# Redesigning a minibinder against a UspA domain protein

The target is a UspA domain-containing protein from Candidatus Coatesbacteria, possibly one domain of it: MFKKILIATDGSEYAVRAAEVALDLAHKTGARVLVLSVIDAGVLGDFHGESEKERARVERDMRLAAEGNVEYVLRLAADVGVEATGHVLTGRPNIEMVNLTNSEAADLIVLGRHRRRSIGRIMRSDLAVRLMEDLDCSILVVV

The starting binder has 81 residues: MDLLEKIAKELIEYFKDKGKLKIEVAVRDDEYRLLVLFKNKKGNPYYFSMEIDKEAIEDDEDVKEEYLEFIKDYIDFALNR

Backbone model:
Amino acid sequence: MFKKILIATDGSEYAVRAAEVALDLAHKTGARVLVLSVIDAGVLGDFHGESEKERARVERDMRLAAEGNVEYVLRLAADVGVEATGHVLTGRPNIEMVNLTNSEAADLIVLGRHRRRSIGRIMRSDLAVRLMEDLDCSILVVV
Amino acid sequence: MDLLEKIAKELIEYFKDKGKLKIEVAVRDDEYRLLVLFKNKKGNPYYFSMEIDKEAIEDDEDVKEEYLEFIKDYIDFALNR
């Protein structure tokens, strides 16, 4: 029986759909939930603007957006009576997910996935495959 | 690059009355990295980023329409939640 479920969200519809599945499972089993959004450090490095002030503004806006993505799922959790905590981290998405999973002893990770294969190829977004080699816990991919 | 400029122009026109949109592109050896930043009319920020395979976009005009629809769907969903 899963006791602590990590939900990763990037604010997309498919991530929200996956979060709803995970929250329904958590509600039925009494599990607690961790909600995670990762700001990709590579994206921050690529888009550093013309000045330090512009870079700080972009980073602040990306953090506010990630916080809003997490807050949206936390509201969903509250609506169904599931205990949840929110986390926004900066780094490589797969590394930060592994680190949080291990530090919090999560026993299930829930991810969303876009159904169109052409988009998946060009998005390079199959995070589940990248995670399977580094984790000992279960992974649920909602399509 | 011409194709990405056309995509960006179409996105800006599509969302002009829904909020403010900013698109930035970083060029790498085998991919483009796209950052889309947008704010709704209340000033709430949203973003996503994606990596686009140069070979895929150069080889298939139909793939351009799939990129465009994906990006529109993401932004519309974020603005309506």

The binder's three strands lie against the target's Val43, Asp46 and Phe47 and a helical stretch from Val58 to Ala65. Its second helix meets the target around Asp10 to Val16 and the loop containing His114.

All structures and outcomes here are computed, and none comes from an assay. Each design is compared with the baseline, the best so far. Replacements come in pairs, so explanations are inferences.

## Arginine in place of Tyr47, tyrosine in place of Phe70

This variant is predicted to associate far less readily than the baseline. No reliable pose emerges. Originally, Tyr47 rests on the target's Met62 and Ala65, a nonpolar patch that may suit arginine poorly. Phe70 sits against the target's Tyr14, His114, Ile119 and Met123, and adding a hydroxyl there is chemically the milder change.

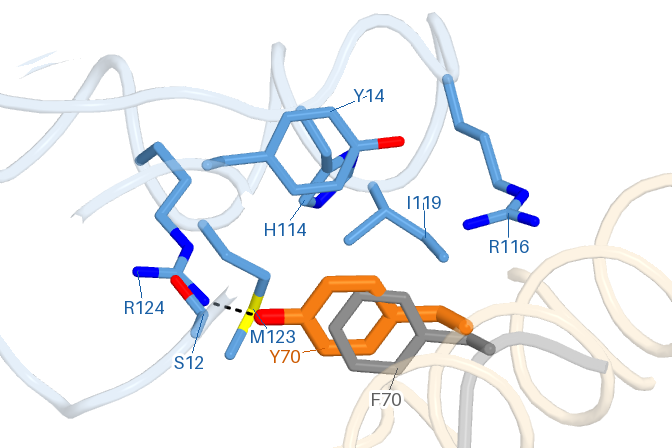
Tyrosine in place of Phe70 near the target's Tyr14 and His114, with the old side chain gray, the new one orange and target residues blue. Throughout, dashed lines are the polar contacts of just the one model drawn; some don't hold up in repeat predictions, and the text doesn't count them.

## Phenylalanine in place of Tyr46, glutamine in place of Glu66

Applied to the baseline, this pair is predicted to be binding-neutral. Either ring at 46 only grazes the target's Ala65. Gln66 gives up a salt bridge to the target's Arg116 but keeps the hydrogen bond to Ser118 and meets Ile119, so the charge looks dispensable.

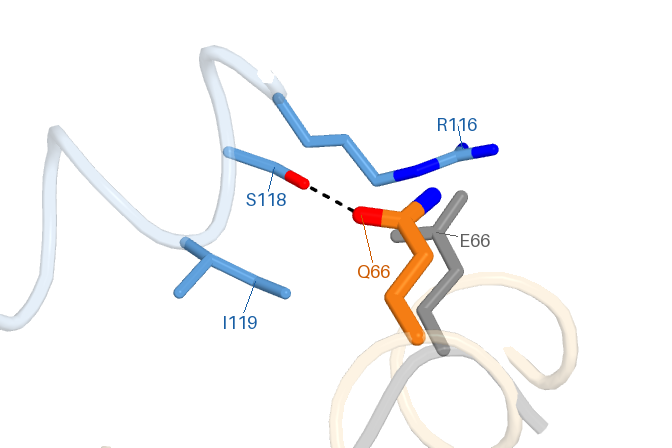
Glutamine in place of Glu66, with the target's Arg116, Ser118 and Ile119.

## Asparagine in place of Phe77, tyrosine in place of Arg81

With these replacements, the binder is expected to become much weaker. Its placement is too uncertain to read. In the baseline, Phe77 covers the target's Ser12, Glu13 and Val16, while the terminal Arg81 hydrogen-bonds to the target's Gly11 backbone and Asn69. Asparagine offers less surface, and tyrosine lacks arginine's multiple donors.

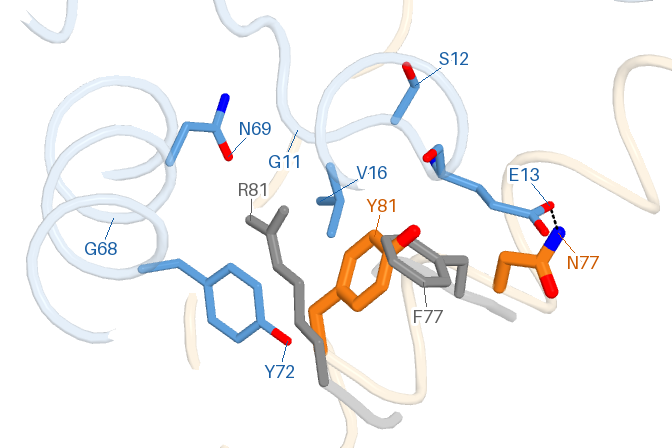
Tyrosine in place of Arg81 and asparagine in place of Phe77, near the target's Val16, Asn69 and Tyr72.

## Tryptophan in place of Arg33, histidine in place of Tyr47

In predicted binding, this is a step backward. Arg33, on the second strand, pairs with the target's Asp46 and lies against Val43 and Phe47, whereas tryptophan finds no stable contact. The smaller His47 keeps the target's Met62 but loses Ala65. Either loss could matter.

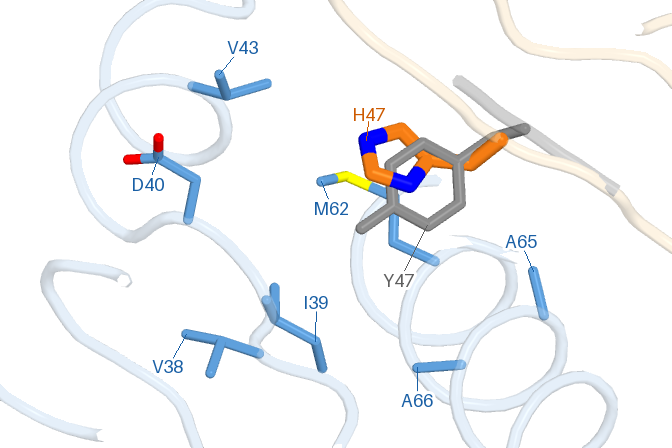
Histidine in place of Tyr47, with the target's Met62 and Ala65.

## Asparagine in place of Met50, alanine in place of Phe77

The computed verdict is reduced binding. Asn50 still touches the target's Met123, but Ala77 keeps only the target's Glu13, losing Ser12 and Val16. New backbone hydrogen bonds to the target's Ile122 and Arg124 apparently fail to compensate, and the binder's Arg81 loses its bond to Asn69.

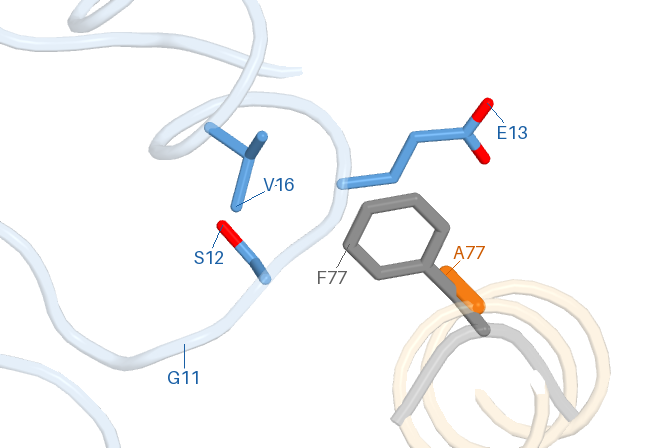
Alanine in place of Phe77, with the target's Ser12, Glu13 and Val16.

## Valine in place of Leu35, histidine in place of Phe70

This binder is predicted to be comparable to the baseline. Val35 still reaches the target's Val43 and Phe47. His70 trades broad packing for contact and a hydrogen bond with the target's His114, suggesting that a polar ring is acceptable here.

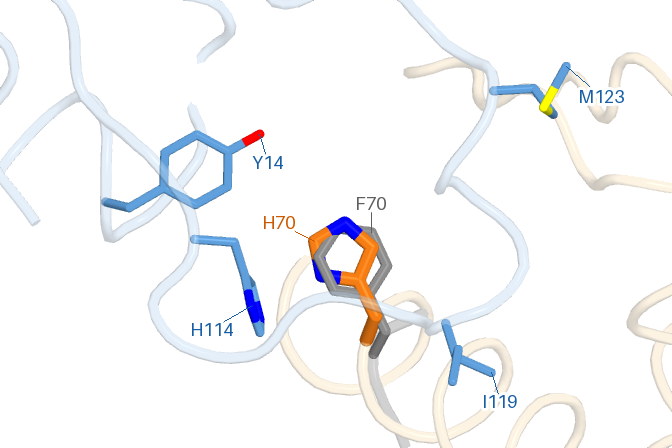
Histidine in place of Phe70, with the target's Tyr14, His114, Ile119 and Met123.

## Lysine in place of Glu51, glutamine in place of Arg81

The variant is modelled as associating far less readily. No dependable pose results. Lysine puts a positive charge where Glu51 touches the target's Arg124, and glutamine may be too short to reproduce Arg81's hydrogen bonds.

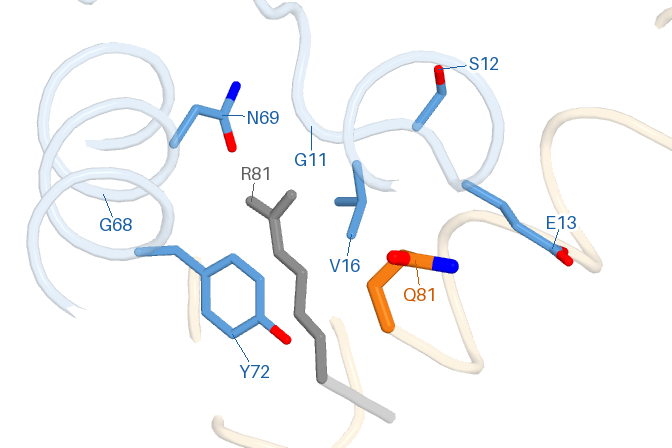
Glutamine in place of Arg81, near the target's Gly11, Asn69 and Tyr72.

## Glutamate in place of Lys22, lysine in place of Tyr46

Applied to the baseline, this pair is predicted to favor binding. Lys22, on the first strand, has no steady partner, but glutamate forms a salt bridge with the target's Arg57, despite nearby Glu54. Lys46 exchanges a glancing contact for a hydrogen bond to the target's Asn69. These gains seem to outweigh lost salt bridges to the target's Asp61 and Arg116. Both replacements enter the baseline.

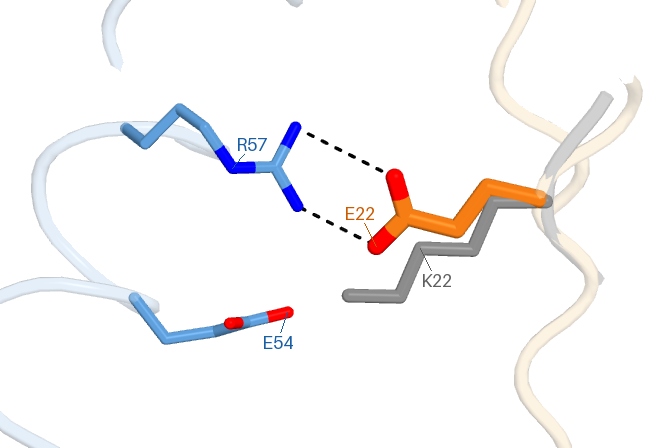
Glutamate in place of Lys22, with the target's Glu54 and Arg57.

## Threonine in place of Lys46, alanine in place of Arg81

Once these are introduced, the binder is expected to be weaker. Thr46 loses the bond to the target's Asn69, and Ala81 loses arginine's contact with the target's Tyr72. Both side chains are probably too short.

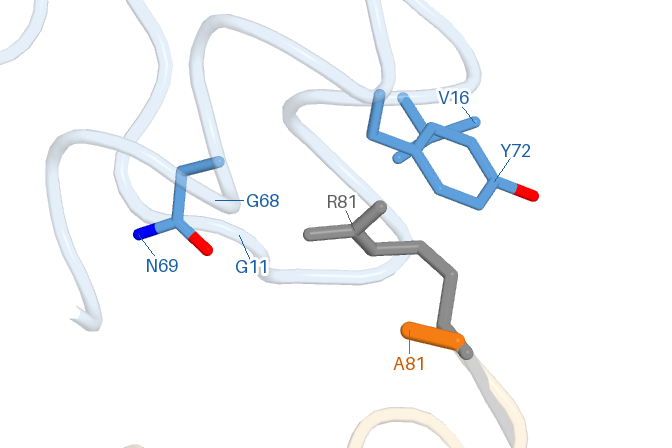
Alanine in place of Arg81, near the target's Asn69 and Tyr72.

## Glutamine in place of Asp30, tryptophan in place of Asp73

In predicted binding, this is neither a gain nor a loss. Loop position 30 just brushes the target's Arg124 either way. Trp73 exchanges a salt bridge with the target's Arg116 for packing along Ser12 to Tyr14 and a hydrogen bond to Glu13, apparently an even trade.

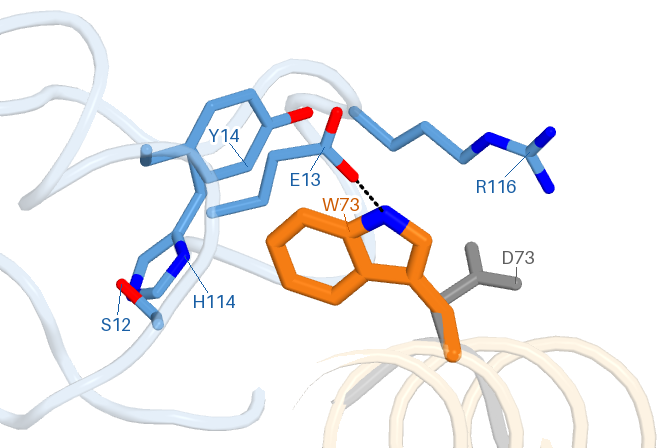
Tryptophan in place of Asp73, with the target's Ser12, Glu13, Tyr14 and Arg116.

## Leucine in place of Val25, histidine in place of Arg28

The computed verdict is essentially unchanged binding. Position 25 loses only a faint contact with the target's Phe47. His28 hydrogen-bonds to the target's Asp46 where arginine makes a salt bridge, so a donor may suffice.

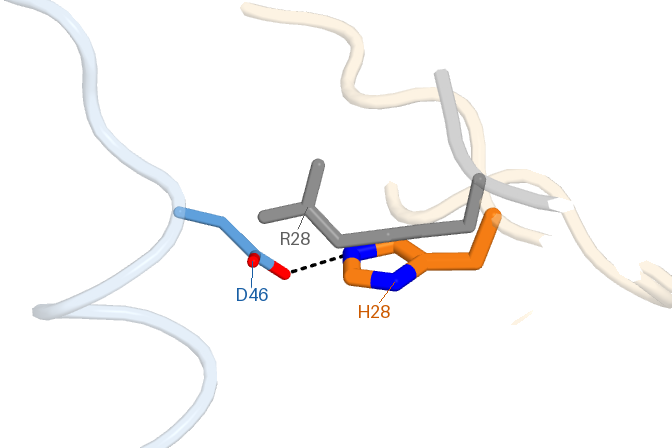
Histidine in place of Arg28, with the target's Asp46.

## Aspartate in place of Glu69, aspartate in place of Phe77

This binder is predicted to be weaker than the baseline. The shorter Asp69 loses the salt bridge to the target's Arg116. Asp77 gives up the ring's packing and brings a negative charge near the target's Glu13. As with asparagine and alanine, lost surface at 77 is a plausible cost.

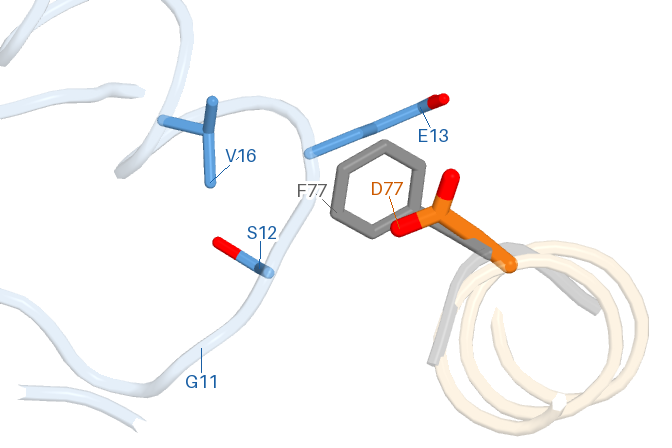
Aspartate in place of Phe77, near the target's Glu13 and Val16.

## Glutamate in place of Arg28, arginine in place of Tyr74

This variant is predicted to associate far less readily. Its pose is unresolved. Glu28 would face the like-charged Asp46 of the target. Tyr74 normally lies over the target's Gly11 and Ser12 and hydrogen-bonds to the Asp10 backbone, a fit that flexible arginine may not reproduce.

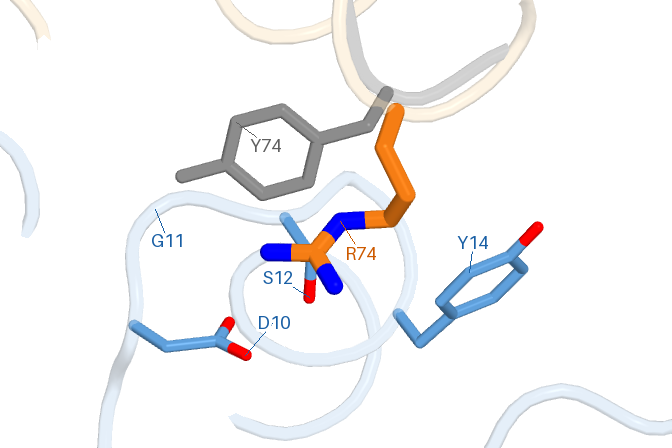
Arginine in place of Tyr74, laid onto the earlier design's pose, with the target's Asp10, Gly11 and Ser12.

## Lysine in place of Glu24, tyrosine in place of Phe70

Applied together, these are predicted to favor binding. Lys24 keeps contact with the target's Phe47 and adds a salt bridge to Glu54, though Arg57 is close. Tyr70 retains the target's Tyr14 and His114 and regains Ile119. The binder's Arg81 also recovers its bond to the target's Gly11. Both replacements are kept. Since Tyr70 is tolerated here, Arg47 becomes the likelier cause of the first design's result.

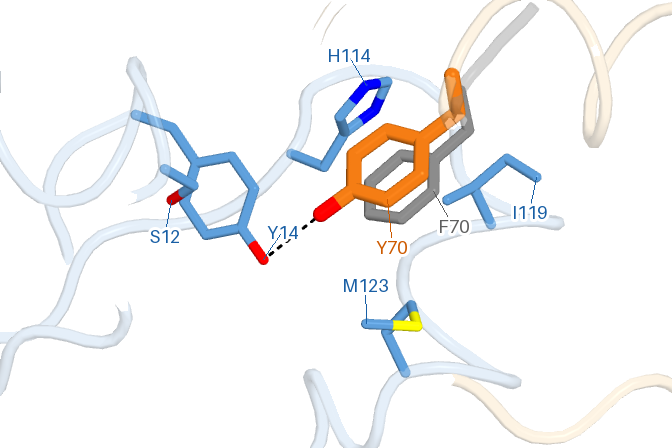
Tyrosine in place of Phe70, with the target's Tyr14, His114 and Ile119.

## Aspartate in place of Leu34, valine in place of Tyr70

With these, the binder is expected to become much weaker. Val70 keeps only the target's His114, without histidine's hydrogen bond. Leu34 hardly touches the target, so aspartate may instead disturb the binder's own fold. The pose shifts, and the strands lose contacts with the target's Val43 and Val58.

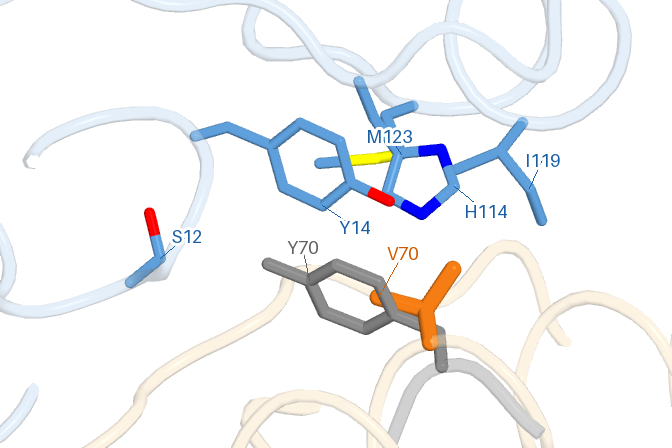
Valine in place of Tyr70, with the target's Tyr14, His114 and Ile119.

## Tyrosine in place of Arg33, leucine in place of Ile52

In predicted binding, this is level with the baseline. Tyr33 loses the salt bridge to the target's Asp46 and only skims Asp40, Gly42 and Val43. Position 52 makes no lasting contact either way. The contacts do not explain this tolerance, but it shifts suspicion toward His47 in the earlier Trp33 design.

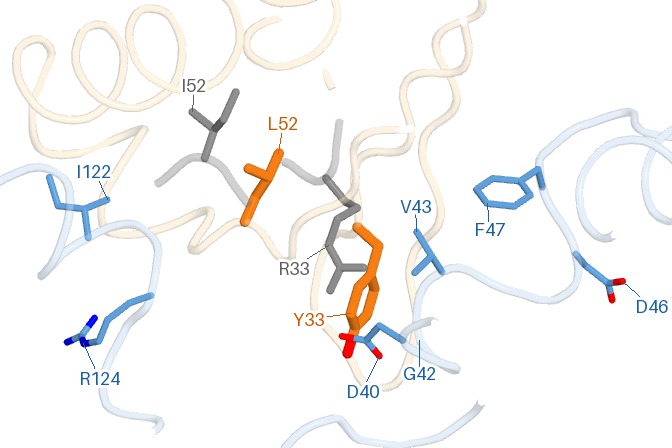
Tyrosine in place of Arg33 and leucine in place of Ile52, with the target's Val43, Asp46 and Ile122.

## Isoleucine in place of Val25, tyrosine in place of Glu31

The computed verdict is improved binding. Position 25 still only grazes the target's Phe47. Glu31 has no steady partner in the baseline, whereas tyrosine lies against the target's Asp46 and hydrogen-bonds to it. That is the likelier source of the gain, though untested alone. Both replacements are kept.

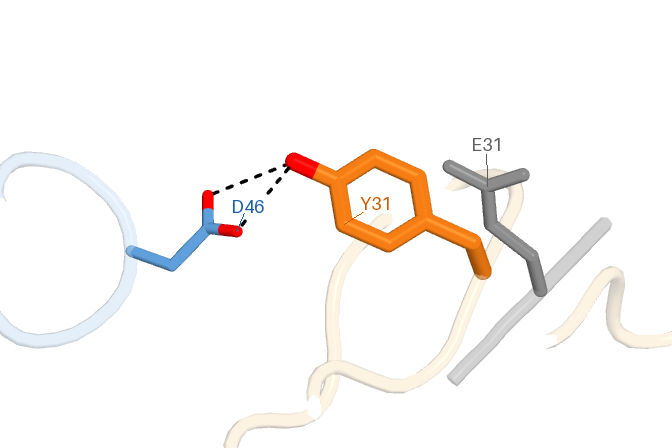
Tyrosine in place of Glu31, with the target's Asp46.

## The final design

The best design carries Glu22, Lys24, Ile25, Tyr31, Lys46 and Tyr70. It is predicted to bind far better than the start, with a confidently modelled interface.

Its sequence is: MDLLEKIAKELIEYFKDKGKLEIKIAVRDDYYRLLVLFKNKKGNPKYFSMEIDKEAIEDDEDVKEEYLEYIKDYIDFALNR

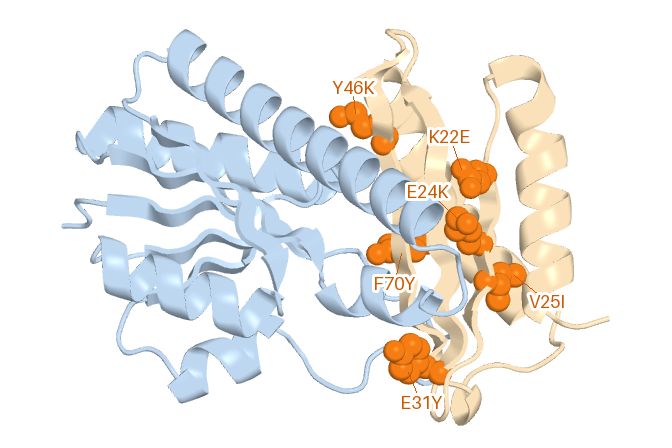
The final complex, with the target pale blue, the binder pale orange and side chains that differ from the start as orange spheres.

## What this target wants

Along the binder's helix, the predictions favor rings: at 70 against the target's His114, tyrosine at 74 over Gly11, and phenylalanine at 77 over Ser12 to Val16. They also favor keeping the terminal Arg81 beside the target's Tyr72.

On the strands, they favor Tyr47 on the target's Met62 and Ala65, and an aliphatic residue at 35 against Val43 and Phe47. Around these go matched polar partners: donors at 28 and 31 for the target's Asp46, glutamate at 22 for Arg57, lysine at 24 for Glu54, and lysine at 46 for Asn69.

With the caution that no replacement is tested alone, the predictions argue against small side chains at 77, valine at 70, arginine at 47 or 74, aspartate at 34, and acids facing the target's Asp46 or Glu13.